Scientist: How does an antibody cover exposed aromatic rings while accommodating the charged side chains around them? That is the problem posed by this bacterial CSD domain-containing protein.

The target: MAQGTVKWFNGAKGFGFITPEGGGADLFVHSSALGGDLQRLEDGQSVRFTVTQGAKGLQATEVSTC

The starting Fv: VH: QVQLQESGPGLVKPSETLSLTCTVSGGSLDSFSAAWGWIRQPPGKGLEWIGSILGAEYKFYNPSLKSRVTISVDTSKNQFSLKMNSMTAADTAVYYCAREEYIDGSSGSYYSREIIAYWGQGTLVTVSS VL: QSALTQPPSVSGAPGQRVAISCTGSSADIAAGIGFHWYQQLPRTAPKLLIYGNSNRPSGVPDRFSGSQSGTSASLVITGLQPEDEADYFCQSDGKNLQDKVFGTGTKVTVL

Folding the sequences together gives this model.
Amino acid sequence: MAQGTVKWFNGAKGFGFITPEGGGADLFVHSSALGGDLQRLEDGQSVRFTVTQGAKGLQATEVSTC
Amino acid sequence: QVQLQESGPGLVKPSETLSLTCTVSGGSLDSFSAAWGWIRQPPGKGLEWIGSILGAEYKFYNPSLKSRVTISVDTSKNQFSLKMNSMTAADTAVYYCAREEYIDGSSGSYYSREIIAYWGQGTLVTVSS
Amino acid sequence: QSALTQPPSVSGAPGQRVAISCTGSSADIAAGIGFHWYQQLPRTAPKLLIYGNSNRPSGVPDRFSGSQSGTSASLVITGLQPEDEADYFCQSDGKNLQDKVFGTGTKVTVL
Repeated sequence: MAQGTVKWFNGAKGFGFITPEGGGADLFVHSSALGGDLQRLEDGQSVRFTVTQGAKGLQATEVSTC
Repeated sequence: QVQLQESGPGLVKPSETLSLTCTVSGGSLDSFSAAWGWIRQPPGKGLEWIGSILGAEYKFYNPSLKSRVTISVDTSKNQFSLKMNSMTAADTAVYYCAREEYIDGSSGSYYSREIIAYWGQGTLVTVSS
Repeated sequence: QSALTQPPSVSGAPGQRVAISCTGSSADIAAGIGFHWYQQLPRTAPKLLIYGNSNRPSGVPDRFSGSQSGTSASLVITGLQPEDEADYFCQSDGKNLQDKVFGTGTKVTVL
């Protein structure tokens, strides 16, 4: 599980980006990848996630609060 | 450099379907780094956002147009398309395709996150019998 | 009708300062969201002029500046030049954060 900070999240459109701890490229996050009862993220929120690298770029999945 | 070019018919009959294609060079349509959209401008009037597609997957539409608009992607040709049903004279406009990019708030957390960074040349679509 | 209202036209002599208002209400426009500005030269596509209220992309002269107050914004052109004659549009987000809202547009005339 990686950690990072929510860069921004648009709750109405259901997507945003996470800045990973320790550097590296921002990670795309879609609301469908939020774990548990989490329905949205807030800007600046600390999170844990699984990093997935695919053809569309880096994504965060299984996202939960720290 | 990202370049966008609209193509399609300049004349559409009332009640028929508009079909436009945007050919993109210098950028990938199936990356989450940007969204790709359609905007229109009736003659002598302002701009209206029609809809956007993100990563060839997530689609967002102007609520006032959503019932008659479809955006799709052909990644093999690096093209995205607009279909708009039930055209009327009120739909006569210049139609632009565009690349939408994200910005960070440089101060505060409340800036709009999506800008229209690159625009195609535009194509006039006239709805007339 | 757009939820962001601009004056239909403003004018100034070369070297003068003009200001363009972009007026919205909290009923229609998201509070705390930044504004972007687009310049449309005659018979051309719009281009990005100002983003996030006051940031200029590379190539945009510093005589263009922007500011925000609540759900409204202002674009200022100092040292007005003949090539600044164009239409100018503001843009922000609707209150529900789902749609992009453009201003009604302002034609700048250089006398």

Colleague: The structures and binding effects, however plausible, are computed rather than measured. Numbering is sequential along each chain. Antibody residues are marked heavy or light; unmarked residues are the target's.

Scientist: What about heavy D30L+F32Y+Y102F+R113E? Heavy D30 grazes A55 and K56, heavy F32 contacts F28, K56 and Q59, and heavy Y102 covers W8, F15 and F17. Heavy R113 lies against W8 and pairs with D43.

Colleague: This variant is predicted to be neutral, so the start remains the incumbent. The leucine meets K56, the tyrosine hydrogen-bonds to Q59, and the phenylalanine keeps its aromatic partners. The glutamate disengages while heavy S112 reaches W8, so gains may offset losses.

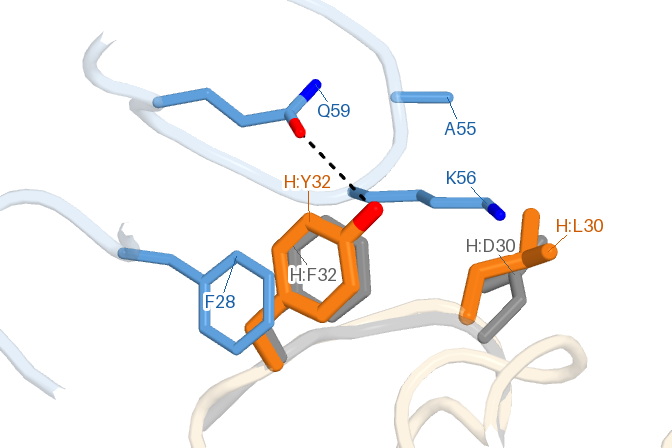
Heavy F32Y+D30L beside F28, A55, K56 and Q59, with old side chains gray, new ones orange and target residues blue. Dashes in these pictures mark polar contacts in a single prediction; a bond that most other predictions lack is treated as absent in the text.

Scientist: And heavy S31N+F32P+G55N+Y58N? Heavy S31 brushes K56, heavy F32 and G55 hydrogen-bond to it through their backbones, and heavy Y58 rests on F28 and H30.

Colleague: It is predicted to be strongly deleterious, and no reliable pose emerges. Removing two rings and constraining the backbone with proline probably undermines the contacts around F28.

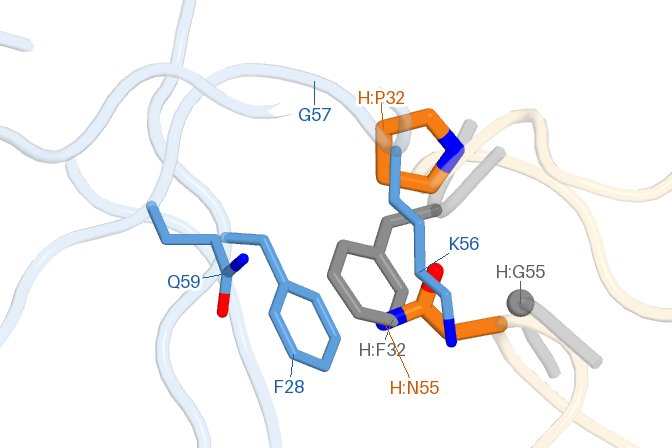
Heavy F32P+G55N overlaid on the incumbent's pose, near F28, K56, G57 and Q59.

Scientist: Take heavy F32I+I103N+S109A with light N96R. Besides the ring on F28, these replace marginal contacts from heavy I103 to W8 and light N96 to A12; heavy S109 has no steady partner.

Colleague: The prediction is deleterious. The isoleucine keeps the ring's partners and the asparagine bonds to K7 and D26, but heavy D104 loses its K7 salt bridge. The new bonds may not repay the other changes.

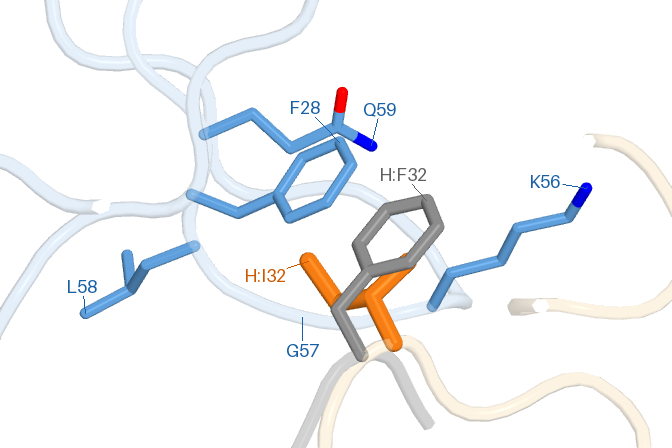
Heavy F32I with F28, K56, G57, L58 and Q59.

Scientist: What of heavy Y58F, on F28 and H30, with light L97S, where the backbone bonds to N10?

Colleague: Together they are predicted to be neutral. Phenylalanine keeps both contacts, suggesting the hydroxyl is dispensable, while the serine lets go of N10.

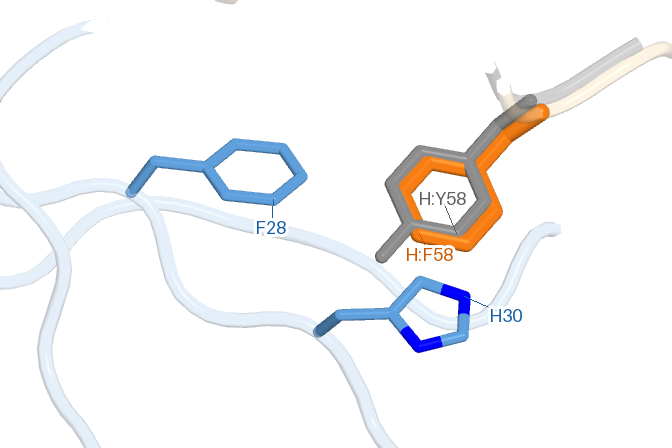
Heavy Y58F with F28 and H30.

Scientist: How does heavy S31I+F60Y fare? The serine skims K56, and the phenylalanine sits against K13 and F15.

Colleague: That pair is predicted to be deleterious. The isoleucine packs against K56, and the tyrosine adds a hydrogen bond to the K13 backbone, so the contacts don't explain the decline.

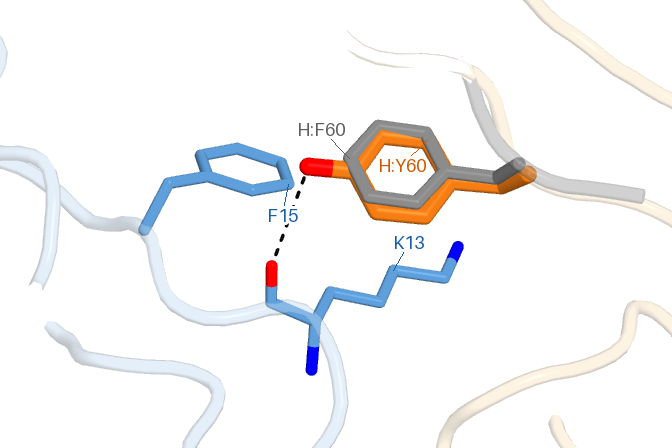
Heavy F60Y with K13 and F15.

Scientist: And light L97G+Q98V in CDR-L3, where the leucine's backbone bonds to N10 and the glutamine touches A12?

Colleague: Predicted to be beneficial, this becomes the incumbent. Glycine preserves the backbone bond, while valine contacts both A12 and K13. A compact nonpolar group may suit alanine's methyl and lysine's hydrocarbon stem, though neither mutation is isolated.

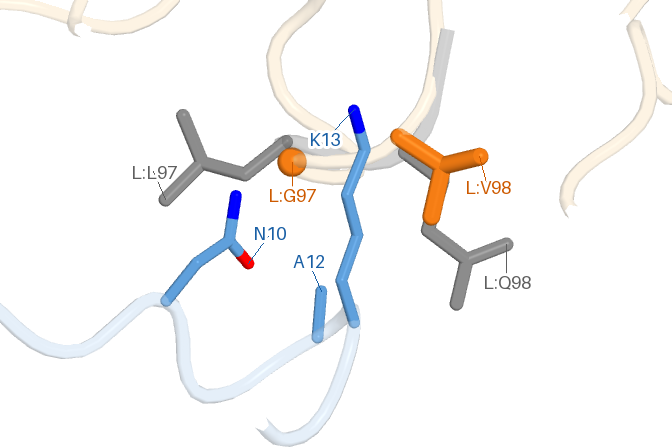
Light L97G+Q98V with N10, A12 and K13.

Scientist: Consider heavy F32V+Y102K+D104T+R113F. These replace rings on F28 and W8, and salt bridges to K7 and D43.

Colleague: The predicted effect is severely deleterious, leaving no trustworthy pose. Aromatic packing and charge pairing probably suffer together, and lysine is costly to bury.

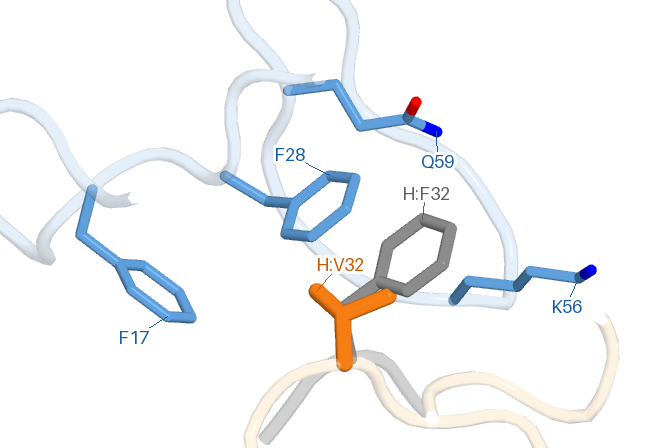
Heavy F32V overlaid on the incumbent's pose, near F17, F28, K56 and Q59.

Scientist: What about heavy G55N+G105F+Y110N+E114D? Heavy G55 bonds to K56, heavy G105 has no stable contact, heavy Y110 grazes D43, and heavy E114 pairs with K13.

Colleague: It is predicted to be strongly deleterious. Aspartate retains the salt bridge, but heavy N55 touches K56 without the backbone bond, and light V98 leaves K13. The lost glycines may permit loop shapes that larger residues disfavor.

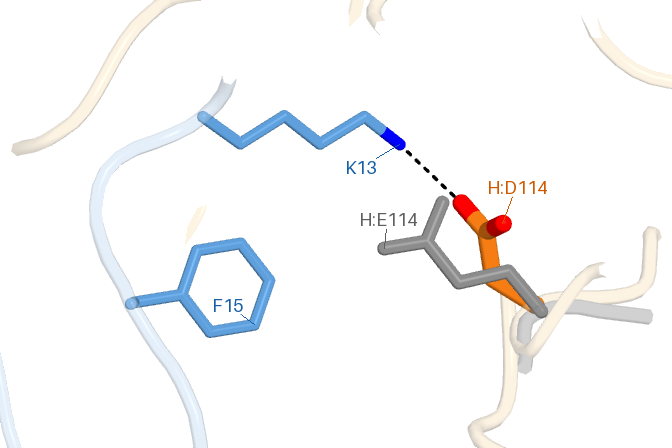
Heavy E114D with K13 and F15.

Scientist: And heavy G105W+R113V, changing that unengaged glycine and the arginine on W8 and D43?

Colleague: Deleterious, by prediction. Neither replacement holds a target contact, so the arginine's packing and salt bridge apparently go uncompensated.

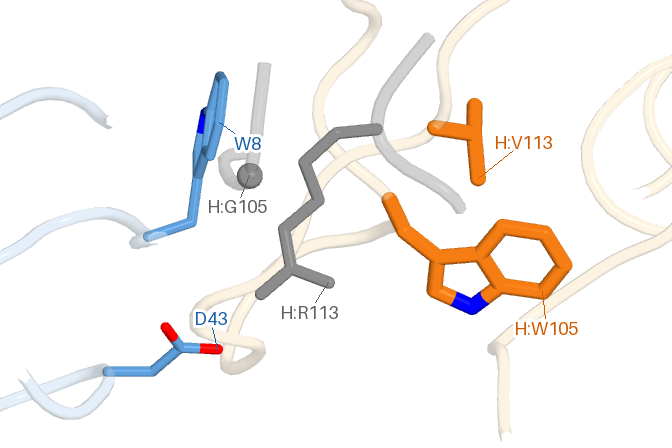
Heavy R113V+G105W with W8 and D43.

Scientist: Suppose heavy F32I+G55D+Y58I joins light G97N. Both rings contact F28, while the glycines bond to K56 and N10.

Colleague: This is predicted to be highly deleterious, with the pose uncertain. Branched side chains may cover F28 poorly, and replacing the glycines may strain the loops.

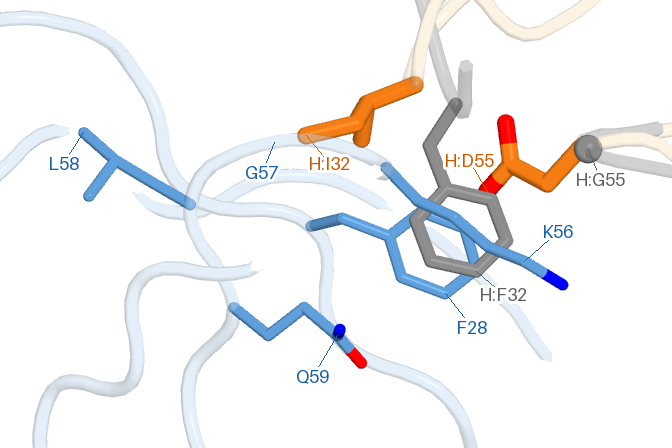
Heavy F32I+G55D overlaid on the incumbent's pose, near F28, K56, G57, L58 and Q59.

Scientist: What happens with heavy F32L+Y102S, at the rings facing F28 and the W8, F15 and F17 cluster?

Colleague: A strongly deleterious effect is predicted, without a dependable pose. Serine is probably too small and polar for that cluster, though the leucine may share responsibility.

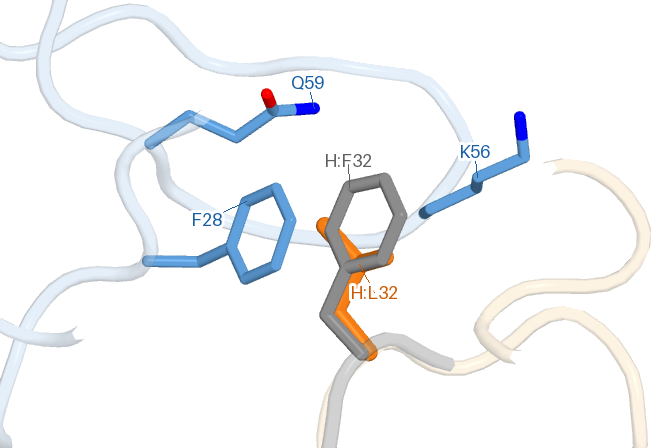
Heavy F32L with F28, K56 and Q59.

Scientist: Now heavy Y102F+Y111S+S112A with light D93E? Only heavy Y102, on that same cluster, has steady contacts.

Colleague: The combination is predicted to be beneficial and becomes the incumbent. Phenylalanine keeps the cluster, heavy S111 brushes D43, and light E93 grazes N10. However, heavy D104 loses its K7 salt bridge and light V98 its K13 contact. The contacts don't readily explain the gain, and no single mutation earns the credit.

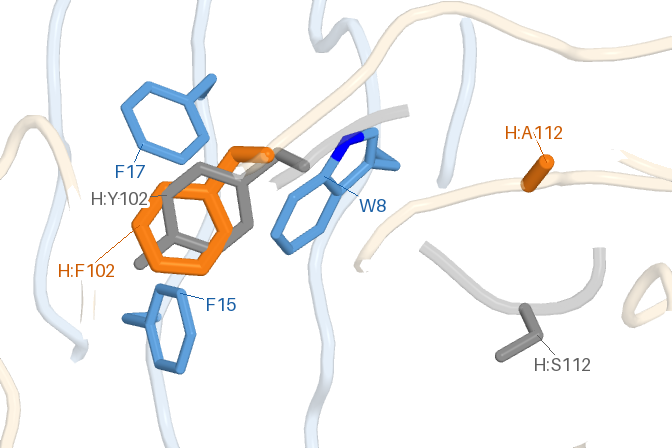
Heavy Y102F+S112A with W8, F15 and F17.

Scientist: How about heavy Y58F with light S54N? The tyrosine meets F28 and H30; the serine has no lasting partner.

Colleague: The prediction is neutral, so the incumbent stays. The ring's contacts persist and the asparagine adds none, again suggesting that this hydroxyl matters little.

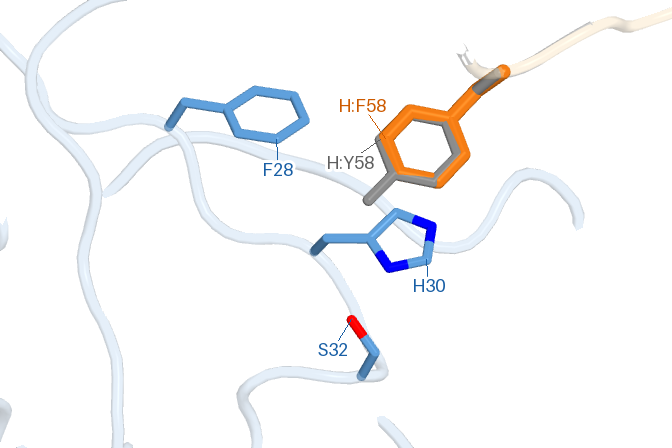
Heavy Y58F with F28, H30 and S32.

Scientist: And heavy F32I+Y58R+F102L+D104L? The three rings cover the aromatic face from F28 to W8, and the aspartate rests against K7.

Colleague: That variant is predicted to be severely deleterious. Its placement is unresolved, but these side chains presumably cannot replace the broad, flat contact that rings provide.

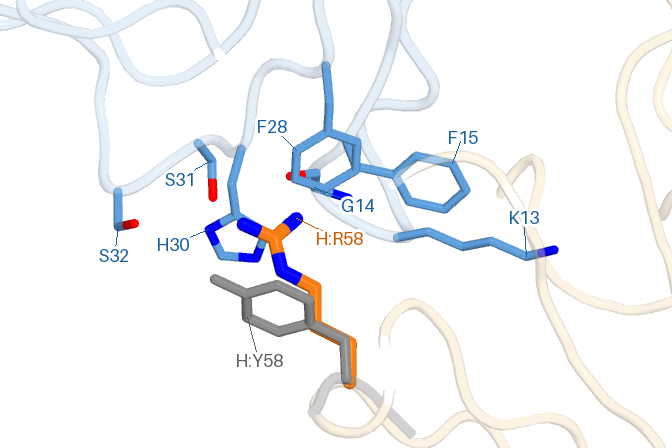
Heavy Y58R overlaid on the incumbent's pose, near K13, G14, F15, F28, H30, S31 and S32.

Scientist: Take heavy F32Y+Y58F+R113Q with light G97S. The rings contact F28 and the glycine bonds to N10. The arginine now bonds to the F9 backbone besides engaging W8 and D43.

Colleague: These are predicted to be deleterious together. Ring packing and the N10 bond survive, but the glutamine disengages. Losing the arginine is the likeliest cost, even though heavy A112 reaches W8.

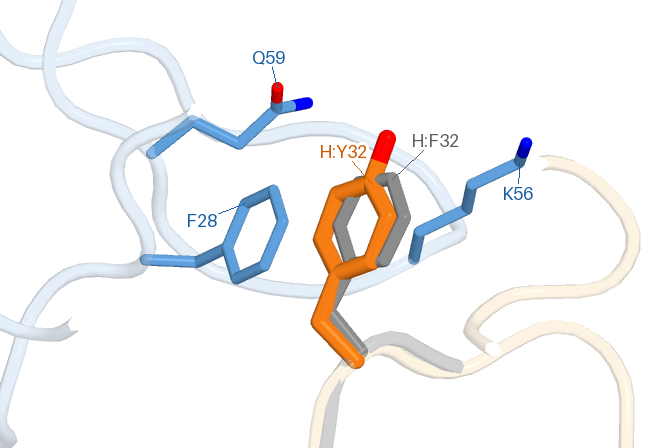
Heavy F32Y with F28, K56 and Q59.

Scientist: What of heavy D30G+F32Y+G55Y+R113L? Heavy D30 now forms a salt bridge with K56, which heavy F32 and G55 also hold, while the arginine engages W8, F9 and D43.

Colleague: It is predicted to be strongly deleterious. Both salt bridges vanish, and heavy Y32 lacks the backbone bond to K56. Heavy Y55 keeps its bond and reaches F28, but heavy F60 loses F15, heavy F102 loses F17, and light G97 loses N10. Despite some new CDR-H3 contacts, the added bulk may shift the interface unfavorably.

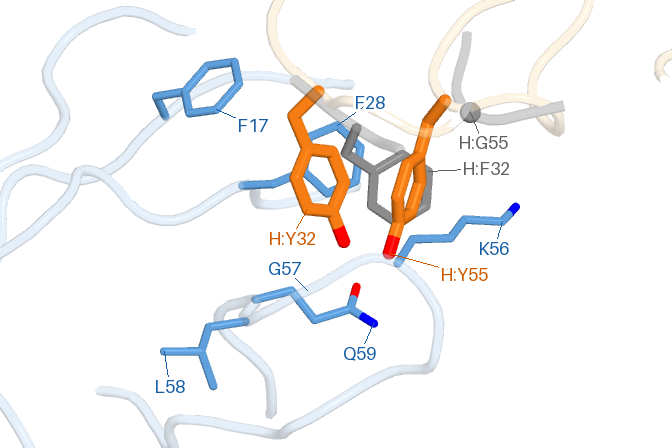
Heavy F32Y+G55Y with F17, F28, K56, G57, L58 and Q59.

Scientist: Which design comes out best?

Colleague: The incumbent carrying heavy Y102F+Y111S+S112A and light D93E+L97G+Q98V. It is predicted to improve on the start, and its interface is confidently modelled.

Its sequence: VH: QVQLQESGPGLVKPSETLSLTCTVSGGSLDSFSAAWGWIRQPPGKGLEWIGSILGAEYKFYNPSLKSRVTISVDTSKNQFSLKMNSMTAADTAVYYCAREEFIDGSSGSYSAREIIAYWGQGTLVTVSS VL: QSALTQPPSVSGAPGQRVAISCTGSSADIAAGIGFHWYQQLPRTAPKLLIYGNSNRPSGVPDRFSGSQSGTSASLVITGLQPEDEADYFCQSEGKNGVDKVFGTGTKVTVL

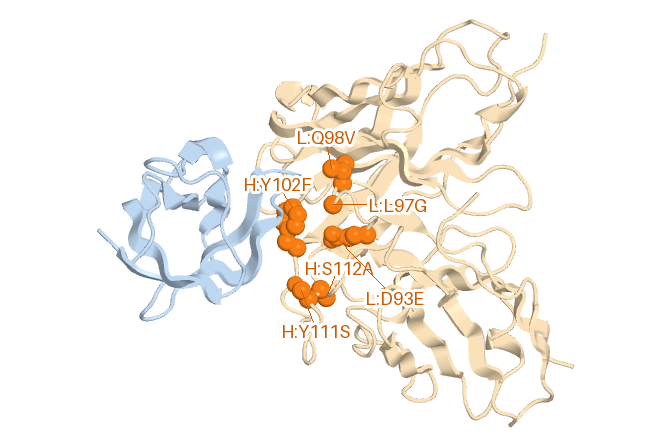
The final complex, with the target pale blue, the antibody pale orange and side chains that differ from the start as orange spheres.

Scientist: So what does this target want from a binder?

Colleague: The predictions favor rings on its aromatic face: heavy positions 32 and 58 on F28, heavy 60 on F15, and heavy 102 across W8, F15 and F17. Phenylalanine fits all four, with tyrosine comparable at heavy 58. Around them, the favored design has heavy R113 reaching W8 and D43, acidic heavy D30 and E57 pairing with K56, and heavy E114 pairing with K13. Glycines at heavy 55 and light 97 supply backbone bonds, and compact light V98 meets A12.

They argue against stripping several rings, enlarging heavy G55, or dropping heavy R113 without compensation. Because the mutations come in groups, each of these preferences remains an inference.